# Reading a minibinder's interface with a DUF2141 protein

The surface this binder covers is a patch of beta strands, bordered by loops and a short helical stretch, on a DUF2141 domain-containing protein from Sphingobacteriales bacterium UPWRP_1. All structures and binding outcomes here are computer predictions, not measurements.

Target: MTTFFAGLLLLNLLTLPTATPETKPLTITVQQLTNTTATIYIAVYNKAEGFGQNTAIYRGAQVTPNGKNSATAVIPDLAYGTYAVALFQDVNGNGKLDTGFFGIPKEPYGFSNNFKPVFSGPTFEKCRFNYSEQNALVVISLIQ

Starting binder, 63 residues: SIVDKIIEGFKKGIMQPPPRYEEYVELGIDEEKAKKVAKLMNYYWQNGFDEEKARKQLKEILQ

A model of the two together, with the target as the first chain:
């Protein structure tokens, strides 16, 4: 009984994805929306190098407010650890930032820890948070 | 090359998803291949960019 059951279970357990995460999904709530229809693009970073750049995005997501003043995105399968979130709302609906406006976004944007780049630019260190079972919700207010 | 244009365009993006397939058609890529390119580049935007793998896969799609 045990030998047959153990042998079959071990083979099935070895072939089943054991990487199924036991983590609580990361929930990102974007609030203080003045535009209630345009898509919000969300970038999750896990290191300081390249923060803000496409090449350093660890996870990307998008969410639509559907007429509401807030929107929520859920990032599944994310290991607990240190991250930073940067996001913008694509108010003209073209799915991109115009490269001619490089360096200064003209669309609403936000960062984790509600960092506001008044005296200095955003950095991973200023925006970072620890994602854990006890801290799986990030709330970001858009800067208009 | 067209691969270089696609890769360098992605790398210049600041938190910006890659374009829809129609933009790749405007570069001269046949529509069926342009859709595959768009799916690939969106995969890298959502899951992390690997330039060397992306270049190899783009070359395979565009042959």
């Amino acid at each position: 009984m045990t030998t047959f059951f153990a042998g079959l279970l071990l083979l099935n357990l070895l072939t089943l994805p054991t990487a199924t995460p036991e983590t609580k999904p990361l929930t990102i709530t974007v609030q203080q929306l003045t535009n209630t229809t345009a898509t919000i693009y969300i970038a999750v970073y896990n290191k300081a190098e390249g923060f803000g750049q496409n090449t350093a995005i660890y996870r990307g997501a998008q969410v639509t407010p559907n007429g509401k003043n807030s929107a929520t995105a859920v990032i599944p399968d994310l290991a607990y650890g240190t991250y930073a979130v940067a996001l913008f709302q694509d108010v003209n609906g073209n799915g991109k930032l115009d490269t001619g406006f490089f360096g200064i976004p003209k669309e609403p944007y936000g960062f984790s820890n509600n960092f506001k780049p008044v005296f200095s630019g955003p950095t991973f260190e200023k925006c970072r948070f620890n994602y854990s079972e006890q801290n799986a919700l990030v709330v970001i207010s858009l800067i208009q | 090359s067209i691969v270089d244009k696609i890769i360098e365009g992605f790398k210049k993006g600041i938190m910006q998803p890659p374009p829809r397939y129609e933009e790749y058609v405007e570069l001269g890529i046949d529509e069926e291949k342009a859709k595959k390119v768009a799916k690939l580049m969106n995969y890298y935007w959502q899951n992390g960019f690997d330039e060397e793998k992306a270049r190899k896969q783009l070359k395979e799609i565009l042959q």

The binder's first helix meets target Asn54 and Thr55. The loop that follows lays Met15 against target Ala43, Ala86, Leu87 and Phe88, while Trp45 in the third helix rests on target Tyr41, Ile57 and Gly60. Each candidate mutates the binder and is compared with the parent sequence, meaning the best design so far.

## The first helix and the loop beyond it

Q: Is serine in place of Arg20 worth pursuing for binding?

A: No, it is predicted to bind worse. Arg20 has no steady target contact, yet the serine candidate cannot be placed confidently. The contacts don't explain the loss, and arginine stays.

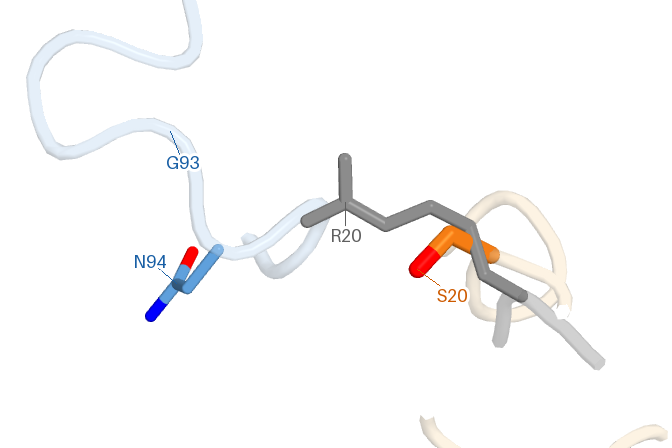
Serine in place of Arg20 near target Gly93 and Asn94, with the old side chain gray, the new one orange and target residues blue. Dashes in these pictures mark polar contacts in a single prediction; only those that persist from model to model count as bonds in the text.

Q: Does glutamine in place of Phe10 damage the interface?

A: Yes, predicted binding suffers badly. Phe10 lies against target Asn54 and hydrogen-bonds to it through the backbone. Glutamine leaves no reliable pose, suggesting that a flexible polar side chain cannot replace the ring's support. Phe10 stays.

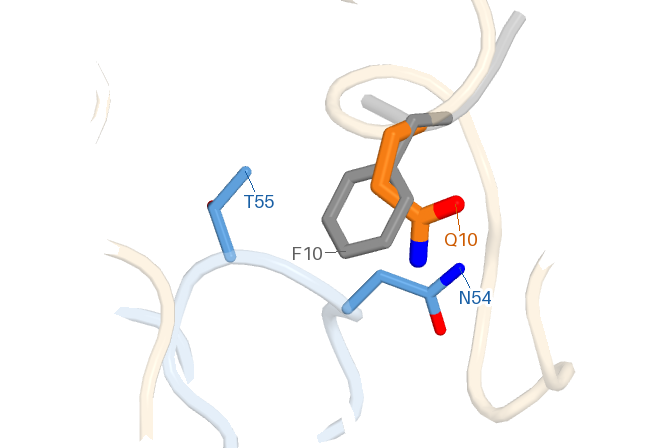
Glutamine in place of Phe10, with target Asn54 and Thr55.

Q: Any binding penalty from lysine in place of Ile14?

A: None; the model predicts a bonus. Ile14 sits against target Gln53, whereas lysine only grazes Gly52, Gln53 and Asn54, and binder Met15 loses its packing on target Ala43 and Gly52. Contacts don't explain the gain, though a polar side chain may suit this lightly engaged spot. Lys14 joins the parent sequence.

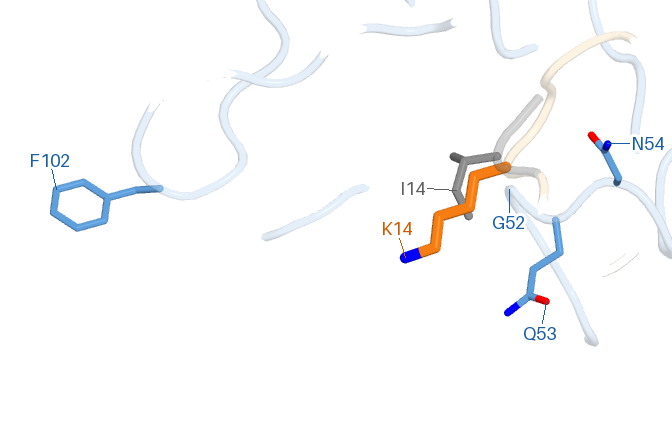
Lysine in place of Ile14, with target Gly52, Gln53 and Asn54.

Q: What happens to binding with proline in place of Lys14?

A: It probably deteriorates sharply. Proline grazes the same target residues, but binder Gly13 and Met15 lose their backbone hydrogen bonds to target Asn54. Its rigid ring likely distorts the loop, and added packing by binder Phe10 and Met15 doesn't compensate. Lysine stays.

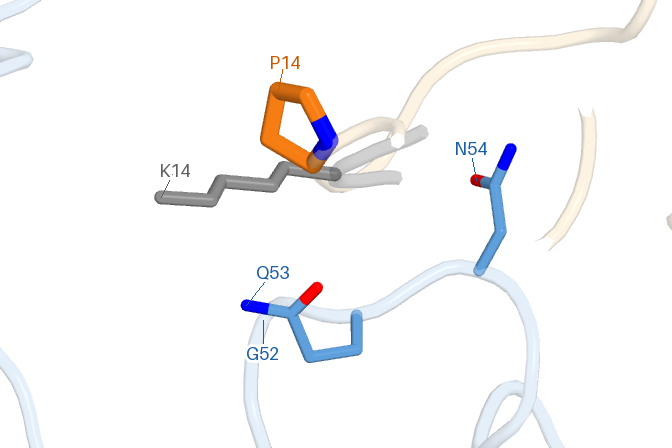
Proline in place of Lys14, with target Gly52, Gln53 and Asn54.

## The hydrophobic patch and its rim

Q: How does phenylalanine in place of Met15 alter the interaction?

A: The modelled interaction is enhanced. Phenylalanine keeps methionine's backbone bonds to target Gly52 and Asn54 and its packing on Ala86, Leu87 and Phe88, while also pressing against Gly52, Leu97 and Phe111. The broad ring seems to fill this greasy patch better. Binder Gln16 also gains a hydrogen bond to target Leu97's backbone, and binder Glu23 a salt bridge to target Lys96. Phe15 carries forward.

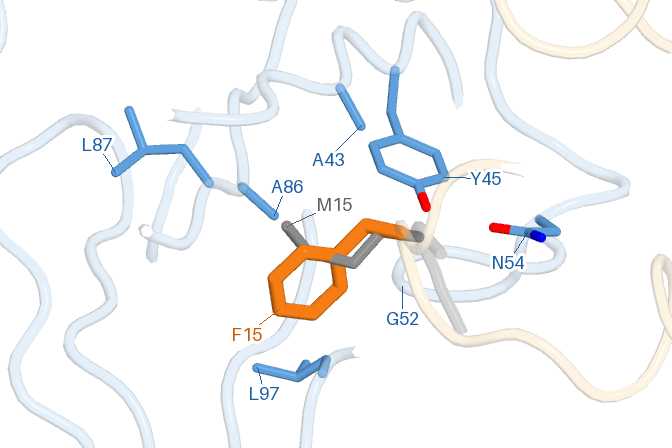
Phenylalanine in place of Met15, with target Gly52, Ala86, Leu87 and Leu97.

Q: Do glutamate in place of Lys14, tyrosine in place of Phe15 and isoleucine in place of Gln46 together improve, impair or maintain binding?

A: They likely impair it greatly. All three positions keep their contacts, so those offer no explanation. Burying tyrosine's hydroxyl or reversing the charge at 14 could be costly, but neither change is isolated. The parent sequence stands.

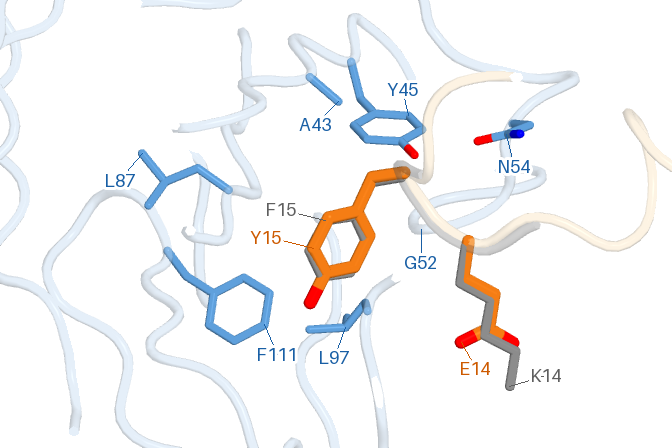
Tyrosine in place of Phe15 and glutamate in place of Lys14, with target Gly52, Asn54, Leu97 and Phe111.

Q: Is a candidate with tyrosine in place of Lys11, leucine in place of Gly13 and tryptophan in place of Lys14 worth pursuing?

A: No, it is expected to bind far worse. In the parent sequence, Lys11 rests on target Thr55 and Gly13 bonds backbone to backbone with target Asn54. The candidate has no trustworthy pose, perhaps because the combined bulk crowds this turn, and it is dropped.

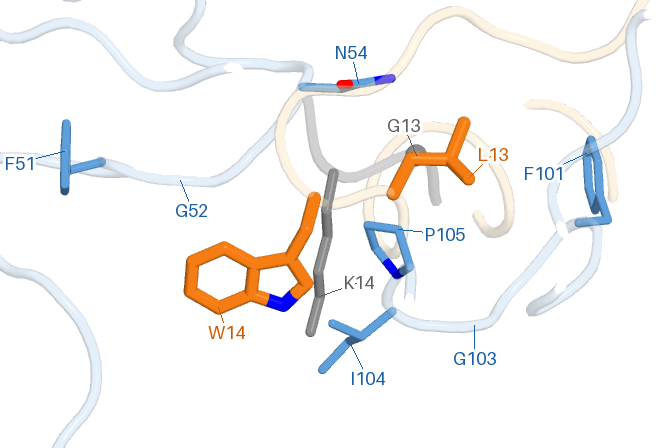
Tryptophan in place of Lys14 and leucine in place of Gly13, with target Phe51, Gly52 and Asn54.

Q: Does arginine in place of Glu23 damage the interface?

A: Yes, binding likely suffers heavily. Glu23, in the second helix, forms the salt bridge with target Lys96, while arginine finds no lasting contact. Trading an attractive charge for a repulsive one is the probable cause. Glutamate stays.

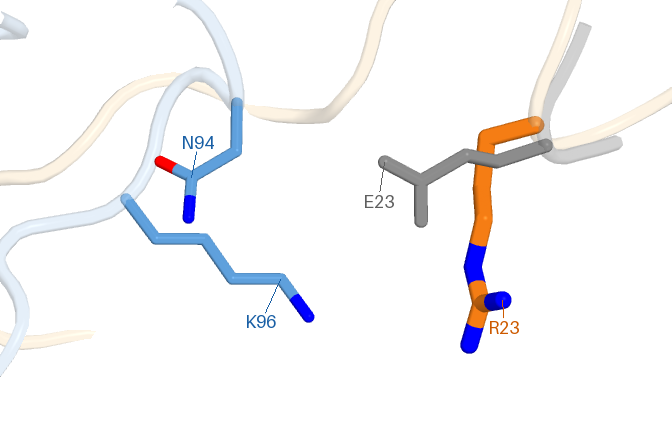
Arginine in place of Glu23, with target Asn94 and Lys96.

Q: Any binding penalty from tyrosine in place of Phe10, methionine in place of Phe15 and alanine in place of Pro17?

A: Yes, a large predicted penalty, and the pose becomes uncertain. The candidate undoes the earlier gain at 15 and removes a proline that nestles against target Tyr41, Phe88 and Gly95. Lost hydrophobic packing is plausible, though no single mutation can be blamed. None is kept.

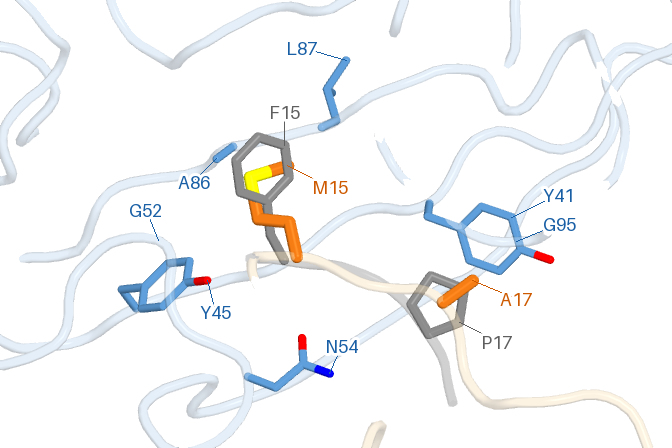
Methionine in place of Phe15 and alanine in place of Pro17, with target Tyr41, Ala86, Leu87 and Gly95.

## Around target Asn54 and Thr55

Q: What happens to binding with arginine in place of Lys14?

A: It probably stays level. Both side chains merely brush target Gly52, Gln53, Asn54 and Leu97, so one long, positive residue seems as good as the other. The parent sequence keeps lysine.

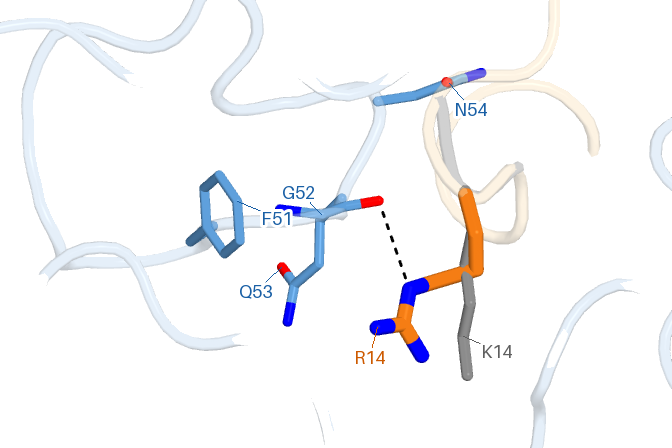
Arginine in place of Lys14, with target Phe51, Gly52, Gln53 and Asn54.

Q: How does glutamate in place of Phe49 alter the interaction?

A: The predicted interaction is greatly diminished. Phe49, just past the third helix, leans on target Thr55, and with glutamate the model finds no convincing pose. A charged side chain is probably a poor substitute for that nonpolar surface. Phe49 stays.

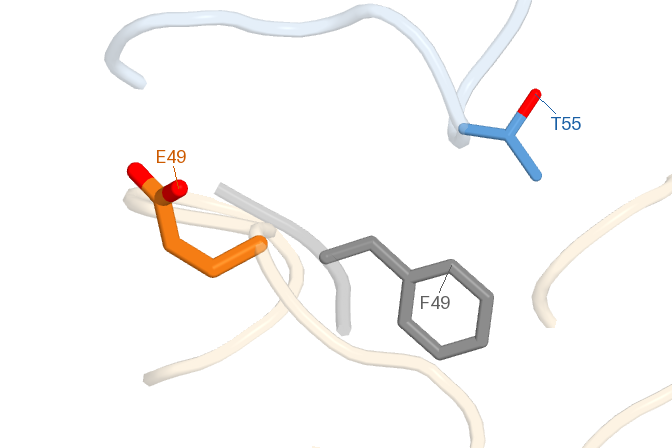
Glutamate in place of Phe49 beside target Thr55, with the candidate laid onto the parent sequence's pose.

Q: Does alanine in place of Gly13 improve, impair or maintain binding?

A: It likely impairs it. Alanine keeps the backbone bond to target Asn54 and even adds packing there, so lost contacts are not the explanation. The turn may need a backbone shape that glycine adopts more easily. Gly13 stays.

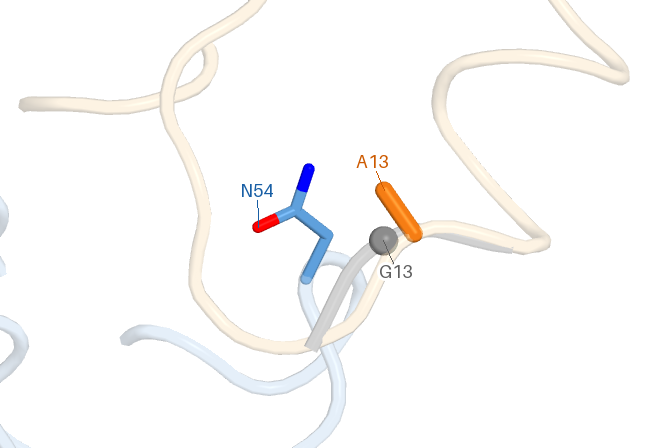
Alanine in place of Gly13, with target Asn54.

## The loop and the third helix

Q: Is a candidate with tyrosine in place of Phe10, serine in place of Gln16 and arginine in place of Asn42 worth pursuing?

A: Yes, it is predicted to bind better. Tyr10 keeps phenylalanine's contacts with target Asn54. Ser16 retains the hydrogen bonds to target Asn54 and Leu97 but rests against Phe88 instead of Lys96. Arg42 hydrogen-bonds to target Gln62, where the shorter asparagine had no steady partner.

Elsewhere, binder Phe15 gains packing on target Tyr45. Binder Trp45 gives up target Asn54 and Ile57 and gains a backbone bond to Gly60, on which binder Gln46 no longer packs. The credit can't be divided, and all three mutations enter the parent sequence.

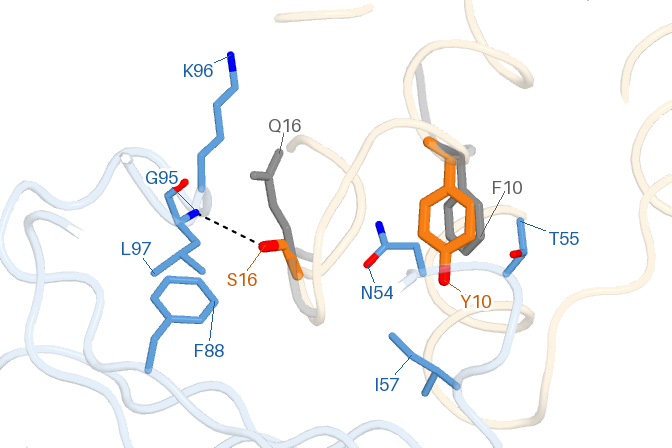
Serine in place of Gln16 and tyrosine in place of Phe10, with target Asn54, Thr55, Phe88 and Leu97.

Q: Does proline in place of Phe15 damage the interface?

A: Yes, binding likely suffers severely, and no dependable pose remains. Proline lacks both the ring that covers the target's hydrophobic patch and a backbone NH, which probably matters for the bond to target Gly52. Phe15 stays.

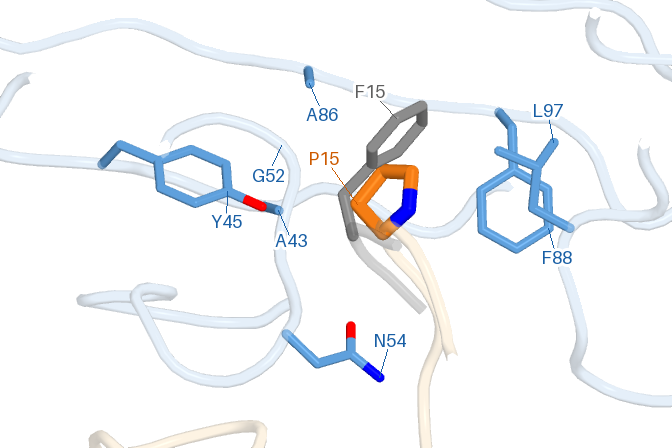
Proline in place of Phe15, with target Tyr45, Gly52, Ala86, Phe88 and Leu97.

Q: Any binding penalty from phenylalanine in place of Tyr10, serine in place of Lys14 and phenylalanine in place of Ser16?

A: Yes, a steep one is predicted, with no confident placement. Phe10 served in earlier parent sequences, so suspicion leans toward the others. A ring at 16 might crowd the space by target Phe88 and Leu97, but it isn't tested alone. The candidate is set aside.

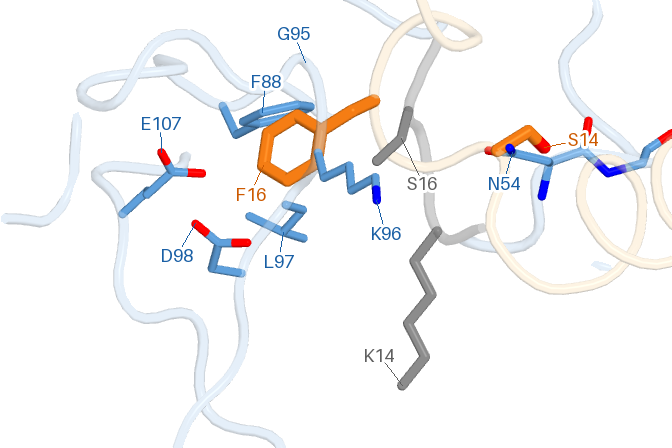
Phenylalanine in place of Ser16 and serine in place of Lys14, laid onto the parent sequence's pose, with target Asn54, Phe88, Lys96 and Leu97.

Q: What happens to binding with glutamate in place of Gln46, arginine in place of Asn47 and aspartate in place of Phe49?

A: It probably deteriorates greatly, and the pose is unresolved. In the parent sequence, Gln46 bonds to target Gly60 through the backbone, Asn47 skims target Tyr58 and Arg59, and Phe49 covers target Thr55. An acid at 49 echoes the earlier glutamate result, though the other new charges may contribute. None carries forward.

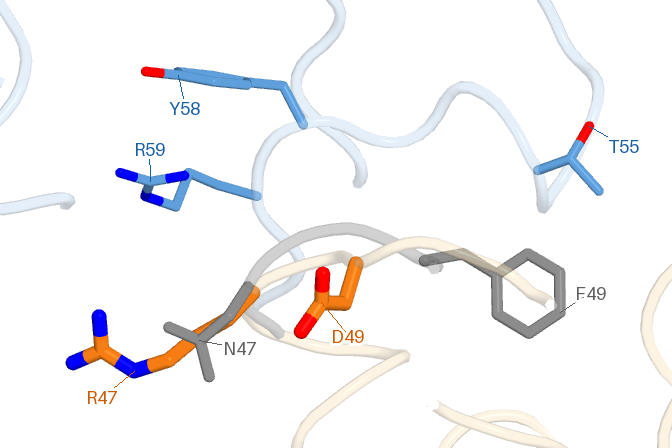
Arginine in place of Asn47 and aspartate in place of Phe49, laid onto the parent sequence's pose, with target Thr55, Tyr58 and Arg59.

## What this target wants

The best design overall carries Tyr10, Lys14, Phe15, Ser16 and Arg42. It has a confidently modelled interface and is predicted to bind far better than the start.

Final binder: SIVDKIIEGYKKGKFSPPPRYEEYVELGIDEEKAKKVAKLMRYYWQNGFDEEKARKQLKEILQ

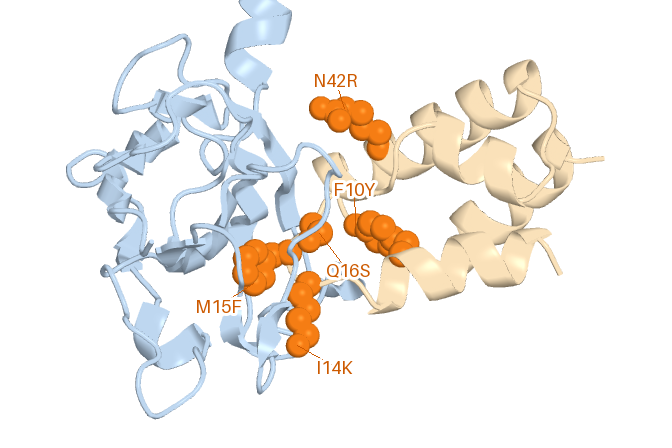
The final complex, with the target pale blue, the binder pale orange and side chains that differ from the start as orange spheres.

The predictions favor phenylalanine at binder position 15, covering the target patch around Ala86, Leu87, Phe88, Leu97 and Phe111. Around it, they favor backbone hydrogen bonds to target Asn54 from binder positions 10, 13, 15 and 16, with an aromatic ring at 10, glycine at 13 and lysine or arginine at 14. At the edges, they favor binder Glu23 opposite target Lys96 and binder Phe49 on target Thr55.

Binder Tyr10, Ser16 and Arg42 are supported only as a set, while Lys11, Pro17, Trp45 and Gln46 make contacts never tested singly. The predictions argue against proline at 14 or 15, glutamine at 10, alanine at 13, a positive charge at 23 and an acid at 49. They also favor keeping Arg20, even though it has no steady hold on the target.